User: The target is an EF-hand domain-containing protein from Spirotrichea.

Target sequence: MNQQRRENSRFSSYPLPGEILSDLQDAFKFYDKEDTGLISITHFRNILHNFGFNKMSKKEIDDELRKNDVDPNKRTTVEFDQVRLAISYRWNKGGKEEEAKECFKLFDKRDKGYITANDLKSVLPNYLEFPVTDAEIQELISECDPNGTGNIREREFMKLYTQ

Starting minibinder: MDEAEELIDELIEIAKQMKGEDRKRFLKRAATVIIDFAESQLSGVKDRRLRRLLIFAMLLYIVYRYSRVLSSN

Modelled complex:
């Protein structure tokens, strides 16, 4: 079980906003009427839906549970901390995806759907003290261009940024 | 890499106390410090390609964070 190490080192850096945490606590209490500390996976799915994750398939929900050391084939319930970590991960990952989209637009000003070597050459010097050579730019592109297009497509950029 | 992100937070707070070209010059120099720190954090990662990808990801994050500060004039 390595969930607790991931939780303590990774997600403690990305807390939920206080109002969102309070809403989550209320939602959990609504389903946990007996105050057992547990709700069903169906109730967990409903909470995900209410927090904006309403298009998750059963497989995606099962995968999320496995990330938090809940085997959906062996368990029918989850505890609050498992729900909180799943919501925190997805909330903060969604925030990272929005950052990545904004960052991508800083390079792809013409909305082409990809970043060229010229895009990198024009933007990076605004943020770096040292000049960025053509060789360094080609290396950067090659690390993010598995299909050899010569450019960084938005999909590859998103993968890199949200890793 | 969480430590590198914390360093970015600290350096941006310092940069907010500056104005104009002084702020921009500070941030550009700080980017080198952040990248050097991030590289030191990755000394245990043996896969050279993975190290380069993580550094590039950090560079992109710096660009994003700096753009927010510089556009908030």

Advisor: All structures and binding effects here are computed, not measured.

User: The first trial is D2S/R49W. Binder D2 and R49 form salt bridges with target R10 and E143, respectively. Does predicted binding survive intact?

Advisor: No, it weakens. S2 has no steady partner, and W49 hydrogen-bonds to target E143 but cannot pair charges with it. Losing the salt bridges probably explains the drop.

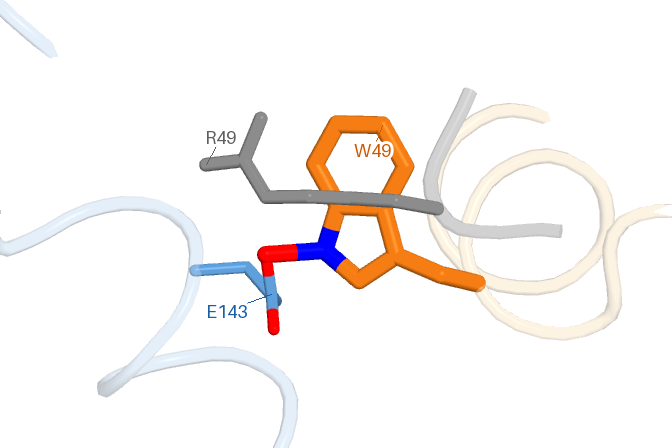
R49W beside target E143, with the old side chain gray, the new one orange and target residues blue. Dashes in these pictures mark polar contacts in a single prediction; the text goes by what most predictions agree on, which may be fewer bonds.

User: Binder L59 touches target L124 and L128, and V63 touches target F107 and Y127. Predict which way L59M/V63I shifts affinity.

Advisor: Neither way; affinity is likely about unchanged. M59 grazes target L128 and V132, while I63 keeps Y127. Both swaps stay hydrophobic, which may be enough.

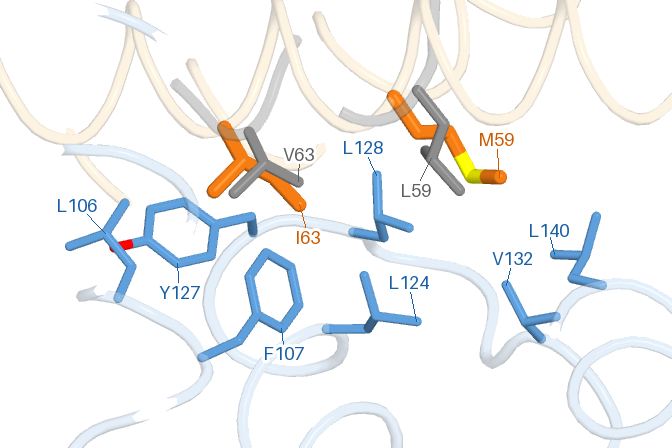
L59M/V63I among target F107, L124, Y127 and L128.

User: How does predicted binding shift with R52M/L59I? Binder R52 pairs with target E139 and E143, and L59 meets target L124 and L128.

Advisor: It shifts upward, and this becomes the parent sequence. M52 lies against target E139 and L140, while I59 only brushes the two leucines. Methionine may suit this partly greasy spot, especially as binder R48 takes over the bridge to E139, but neither swap is tested alone.

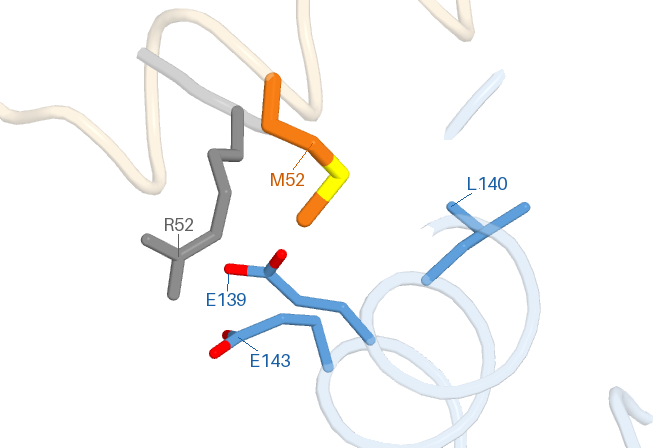
R52M beside target E139, L140 and E143.

User: Binder K28 hydrogen-bonds to the target's P125 backbone and touches N126, Y127 and E129. Binder L27 and L54 skim target Y127 and Q163, and R68 pairs with target E102. What consequence does L27F/K28A/L54F/R68K have?

Advisor: Predicted binding becomes weaker. The phenylalanines remain peripheral and K68 keeps the salt bridge, but A28 reaches only target E129. Losing lysine's reach and hydrogen bond is the likeliest cause.

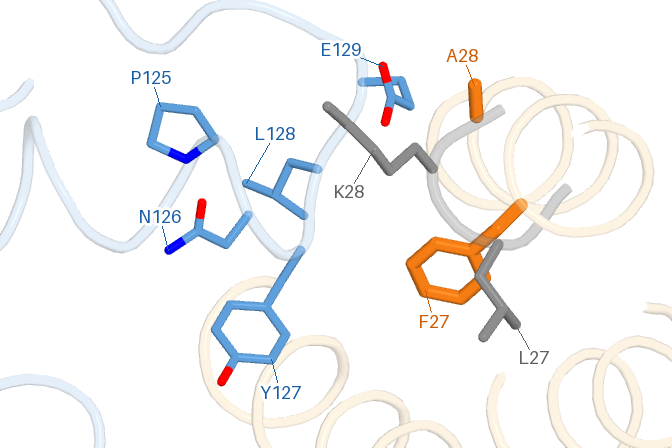
L27F/K28A near target P125 through E129.

User: Binder E5 and L54 graze target K96 and Q163, K28 holds the target's P125 backbone, and L53 meets target E143, L160 and Q163. Is E5A/K28E/L53F/L54F predicted to bind worse than the parent sequence?

Advisor: Yes, far worse. No reliable complex emerges, so contacts cannot explain it. Placing binder E28 near target E129 could cause repulsion.

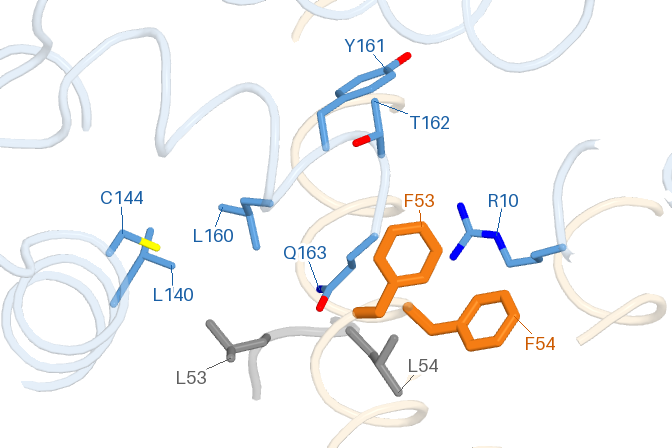
L53F/L54F laid onto the parent sequence's pose, near target L140, L160 and Q163.

User: Does predicted binding survive K28L/R49H/F56I/S67R? Binder K28 bonds to target P125, R49 pairs with target E143, F56 covers target V132, E136 and L140, and S67 meets target L106 and Y127.

Advisor: No, it weakens sharply, and the binder's placement is uncertain. Lost positive charges or crowding by arginine at 67 could contribute, but the swaps cannot be separated.

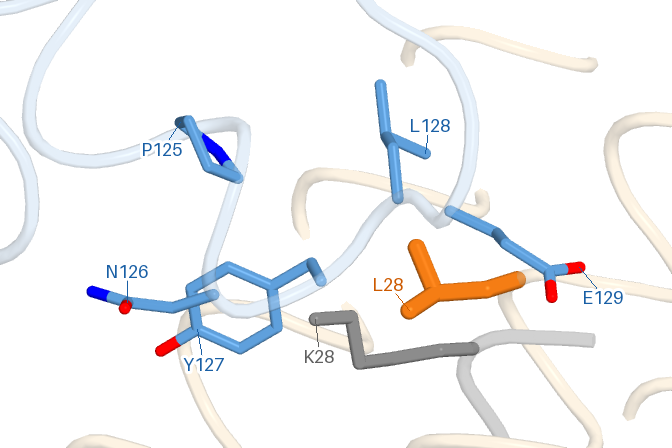
K28L laid onto the parent sequence's pose, near target P125 through E129.

User: Binder A57 skims target L160 and Q163, and Y66 rests on target Y127. Which way should A57V/Y66W move affinity?

Advisor: Neither; it likely stays about level. V57 settles against target L160, though binder L53 loses that contact, and W66 keeps Y127. Either ring seems acceptable there.

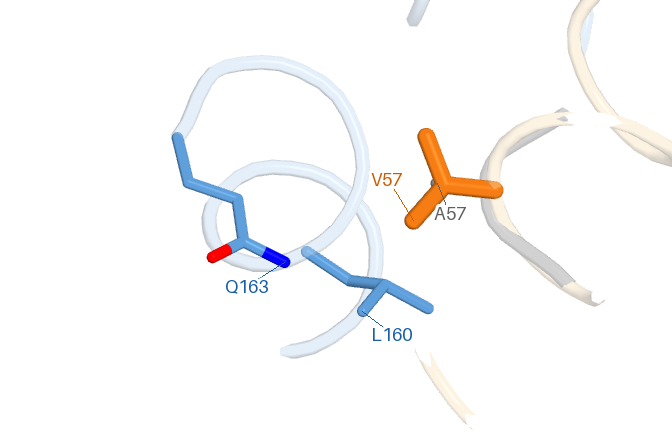
A57V beside target L160 and Q163.

User: Binder K28 bonds to the target's P125 backbone, and F56 covers target V132, E136 and L140. How does modelled binding shift with K28I/F56L?

Advisor: Steeply downward. I28 touches target Y127, L128 and E129 but cannot make the side-chain hydrogen bond. L56 keeps target L140 and finds L160, leaving V132 and E136. Either loss could matter.

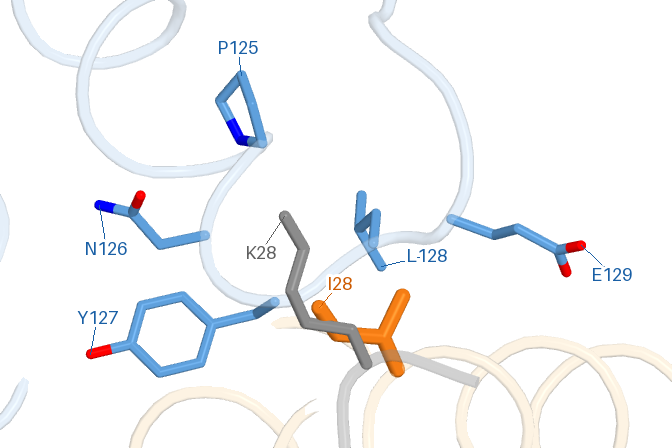
K28I near target P125 through E129.

User: Binder T32 touches target F130, and Y64 lies across target E99, E102 and C103. What does T32K/Y64K do?

Advisor: Predicted binding becomes much weaker, with no dependable arrangement to inspect. Despite the nearby target glutamates, lysine may be a poor substitute for a broad ring, though T32K could equally be responsible.

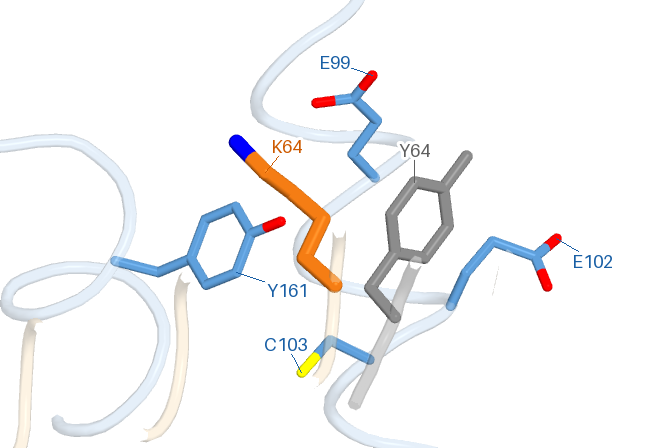
Y64K near target E99, E102, C103 and Y161.

User: Binder I59 brushes target L124 and L128, while L60 sits among target F107, F157, L160 and Y161. Is I59Q/L60V expected to be worse than the parent sequence?

Advisor: Yes, it is worse. Q59 puts a polar group against target L128, and the shorter V60 loses L160. The hydrophobic pocket is probably less well filled.

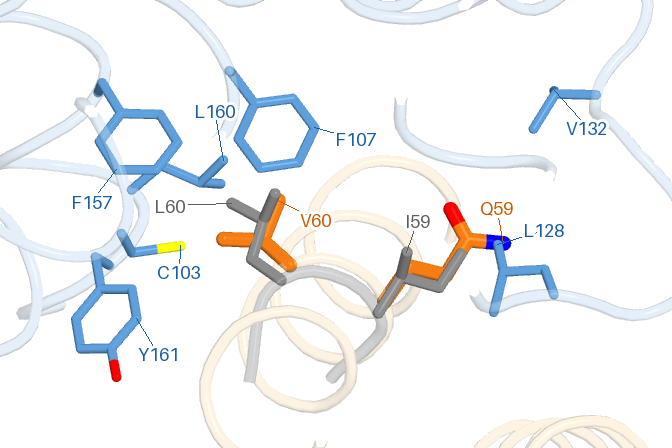
I59Q/L60V among target F107, L128, F157, L160 and Y161.

User: Does predicted binding survive A31S/R49K/A57Q/L60F? Binder A31 grazes target Y127 and L128, R49 pairs with target E143, A57 skims target L160 and Q163, and L60 occupies the target's F107 pocket.

Advisor: Yes, and it improves, making this the parent sequence. F60 additionally reaches target L120 and L140. S31 hydrogen-bonds to the target's E129 backbone, Q57 does so with the L160 and Y161 backbone, and K49 keeps its bridge. A fuller pocket and new hydrogen bonds plausibly share the credit.

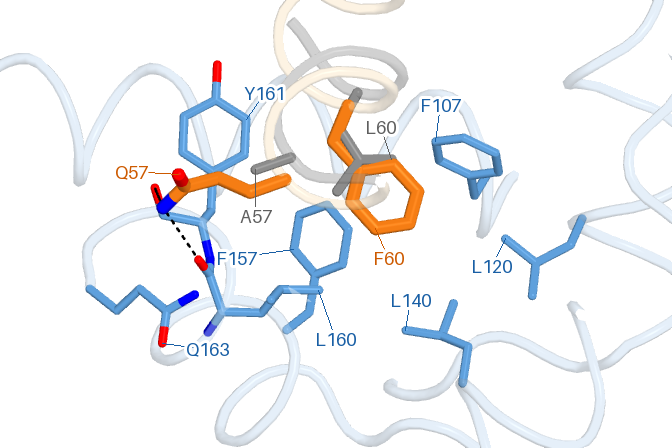
A57Q/L60F among target F107, L120, L140, L160 and Y161.

User: Binder I35 touches target F130, Y64 covers target E99, E102 and C103, Y66 rests on target Y127, and L70 grazes it. Predict the affinity shift for I35L/Y64F/Y66L/L70F.

Advisor: Downward; affinity likely drops. F64 and L66 keep their partners and F70 leans on target Y127, but L35 leaves F130. Binder S31 and T32 also lose their hydrogen bonds to target E129, suggesting a looser hold on that loop.

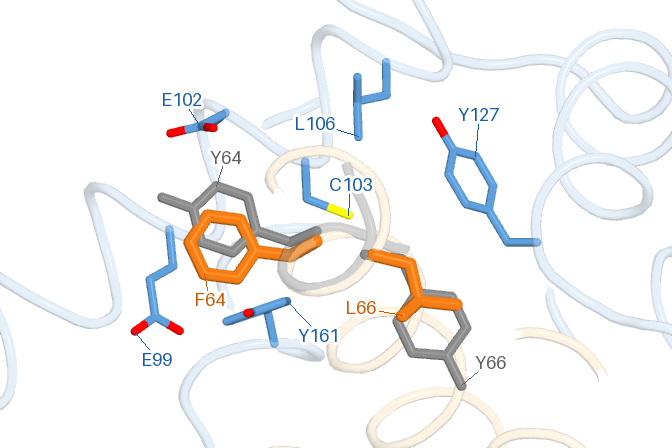
Y64F/Y66L near target E99, E102, C103 and Y127.

User: Binder E6 has no steady partner, and K49 pairs with target E143. Does E6D/K49R shift predicted binding?

Advisor: Not appreciably. D6 stays unengaged and R49 keeps the bridge, so either positive residue appears to serve.

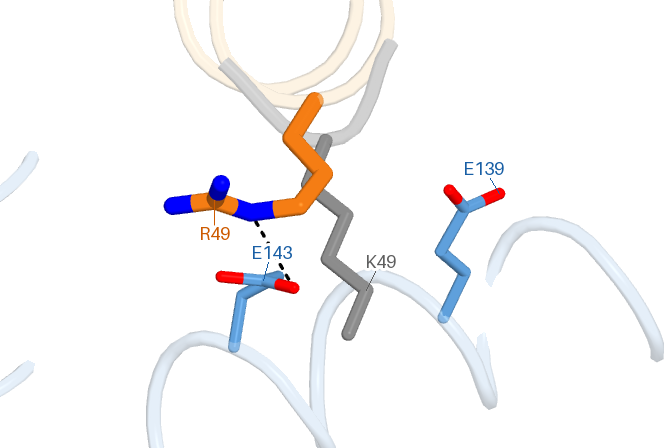
K49R beside target E139 and E143.

User: Binder E5 pairs with target K96, M52 covers target E139, L140 and E143, Q57 bonds to the target's L160 and Y161 backbone, and F60 fills the pocket. What follows from E5D/M52W/Q57Y/F60W?

Advisor: Predicted binding becomes much weaker. D5 loses its bridge, W52 leaves target L140, and Y57 trades the backbone bonds for one to target K96. W60 reaches target I152 but loses L120 and L160. Together, the larger rings may fit poorly.

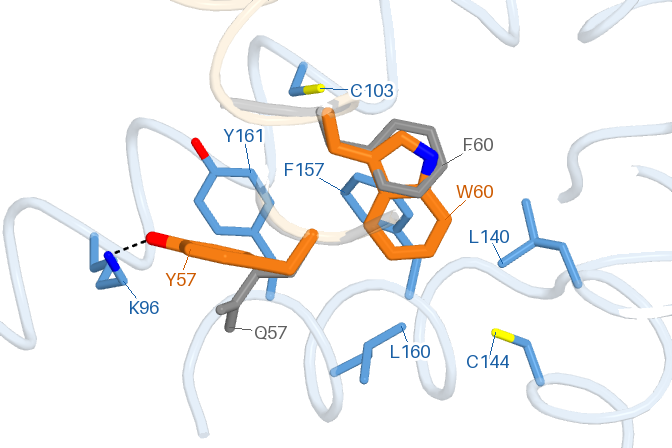
Q57Y/F60W near target K96, L140, F157, L160 and Y161.

User: Binder S31 bonds to the target's E129 backbone, L53 touches target E143 and L160, L54 has no steady partner, and F60 fills the pocket. Is S31Q/L53E/L54N/F60W predicted to be worse than the parent sequence?

Advisor: Yes, far worse. Q31 still bonds to the target backbone, N54 stays free, and W60 keeps the pocket contacts while adding target I152. However, E53 sits near the like-charged target E143, and binder K28 loses its bond to target P125. Both are plausible causes.

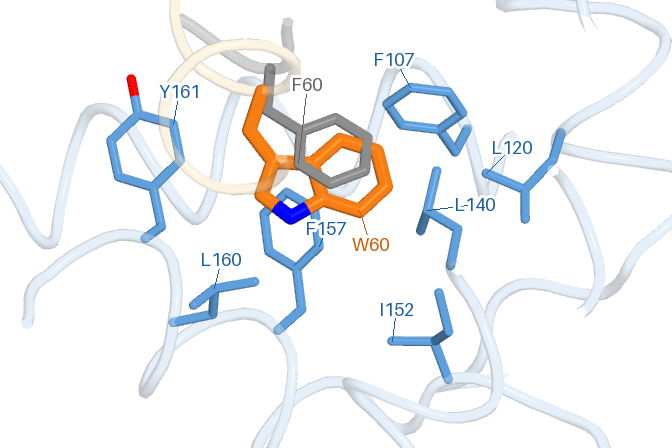
F60W among target F107, L120, L140, I152 and F157.

User: Binder K49 pairs with target E143, and I59 touches target L128 and F130. Does predicted binding survive K49R/I59Y?

Advisor: Yes, intact and about equal. R49 keeps the bridge, and Y59 also reaches target V132. This spot seems to have room for a ring without rewarding it.

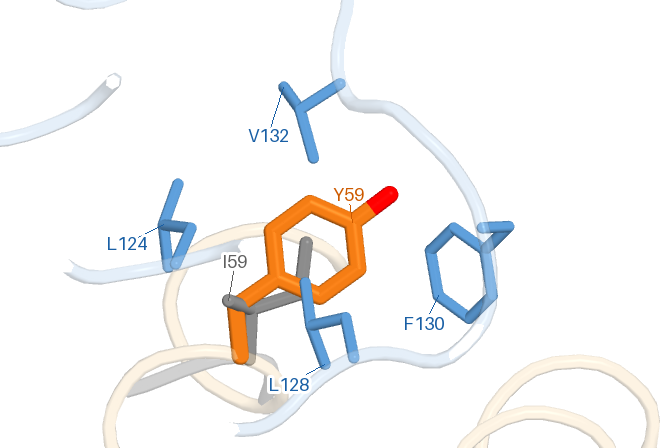
I59Y near target L124, L128, F130 and V132.

User: Which design is best overall, and what does this target want?

Advisor: The best carries A31S/R49K/M52 and Q57 alongside I59 and F60; in full, its swaps are A31S/R49K/R52M/A57Q/L59I/L60F. It is predicted to bind far better than the start.

Final sequence: MDEAEELIDELIEIAKQMKGEDRKRFLKRASTVIIDFAESQLSGVKDRKLRMLLIFQMIFYIVYRYSRVLSSN

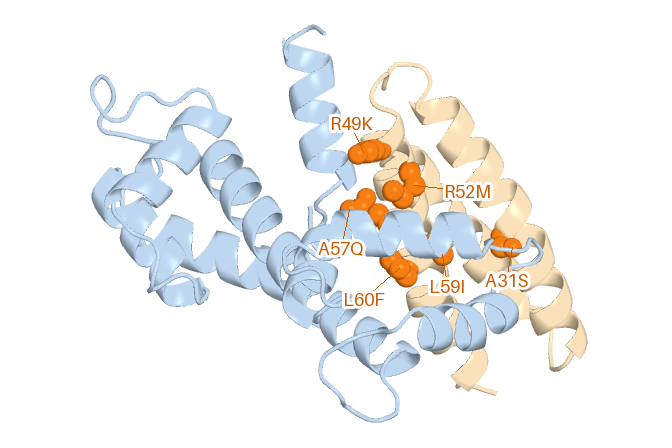
The final complex, with the target pale blue, the binder pale orange and changed side chains as orange spheres.

The predictions favor a largely hydrophobic face on the binder's third helix. Phenylalanine at 60 fills the pocket lined by target F107, L120, L140, F157, L160 and Y161, supported by binder M52, L53, F56, V63 and Y64. Binder position 59 accepts several hydrophobic side chains, and 66 takes tyrosine or tryptophan.

Around that core, they favor positive residues at binder 48 and 49, facing target E139 and E143, and hydrogen bonds to the target backbone from binder K28, S31 and Q57.

They disfavor replacing binder K28, shrinking 56 or 60, tryptophan at 60, lysine at 64 and negative charge at 53. Each of these appears only alongside other swaps, so its individual cost remains an inference.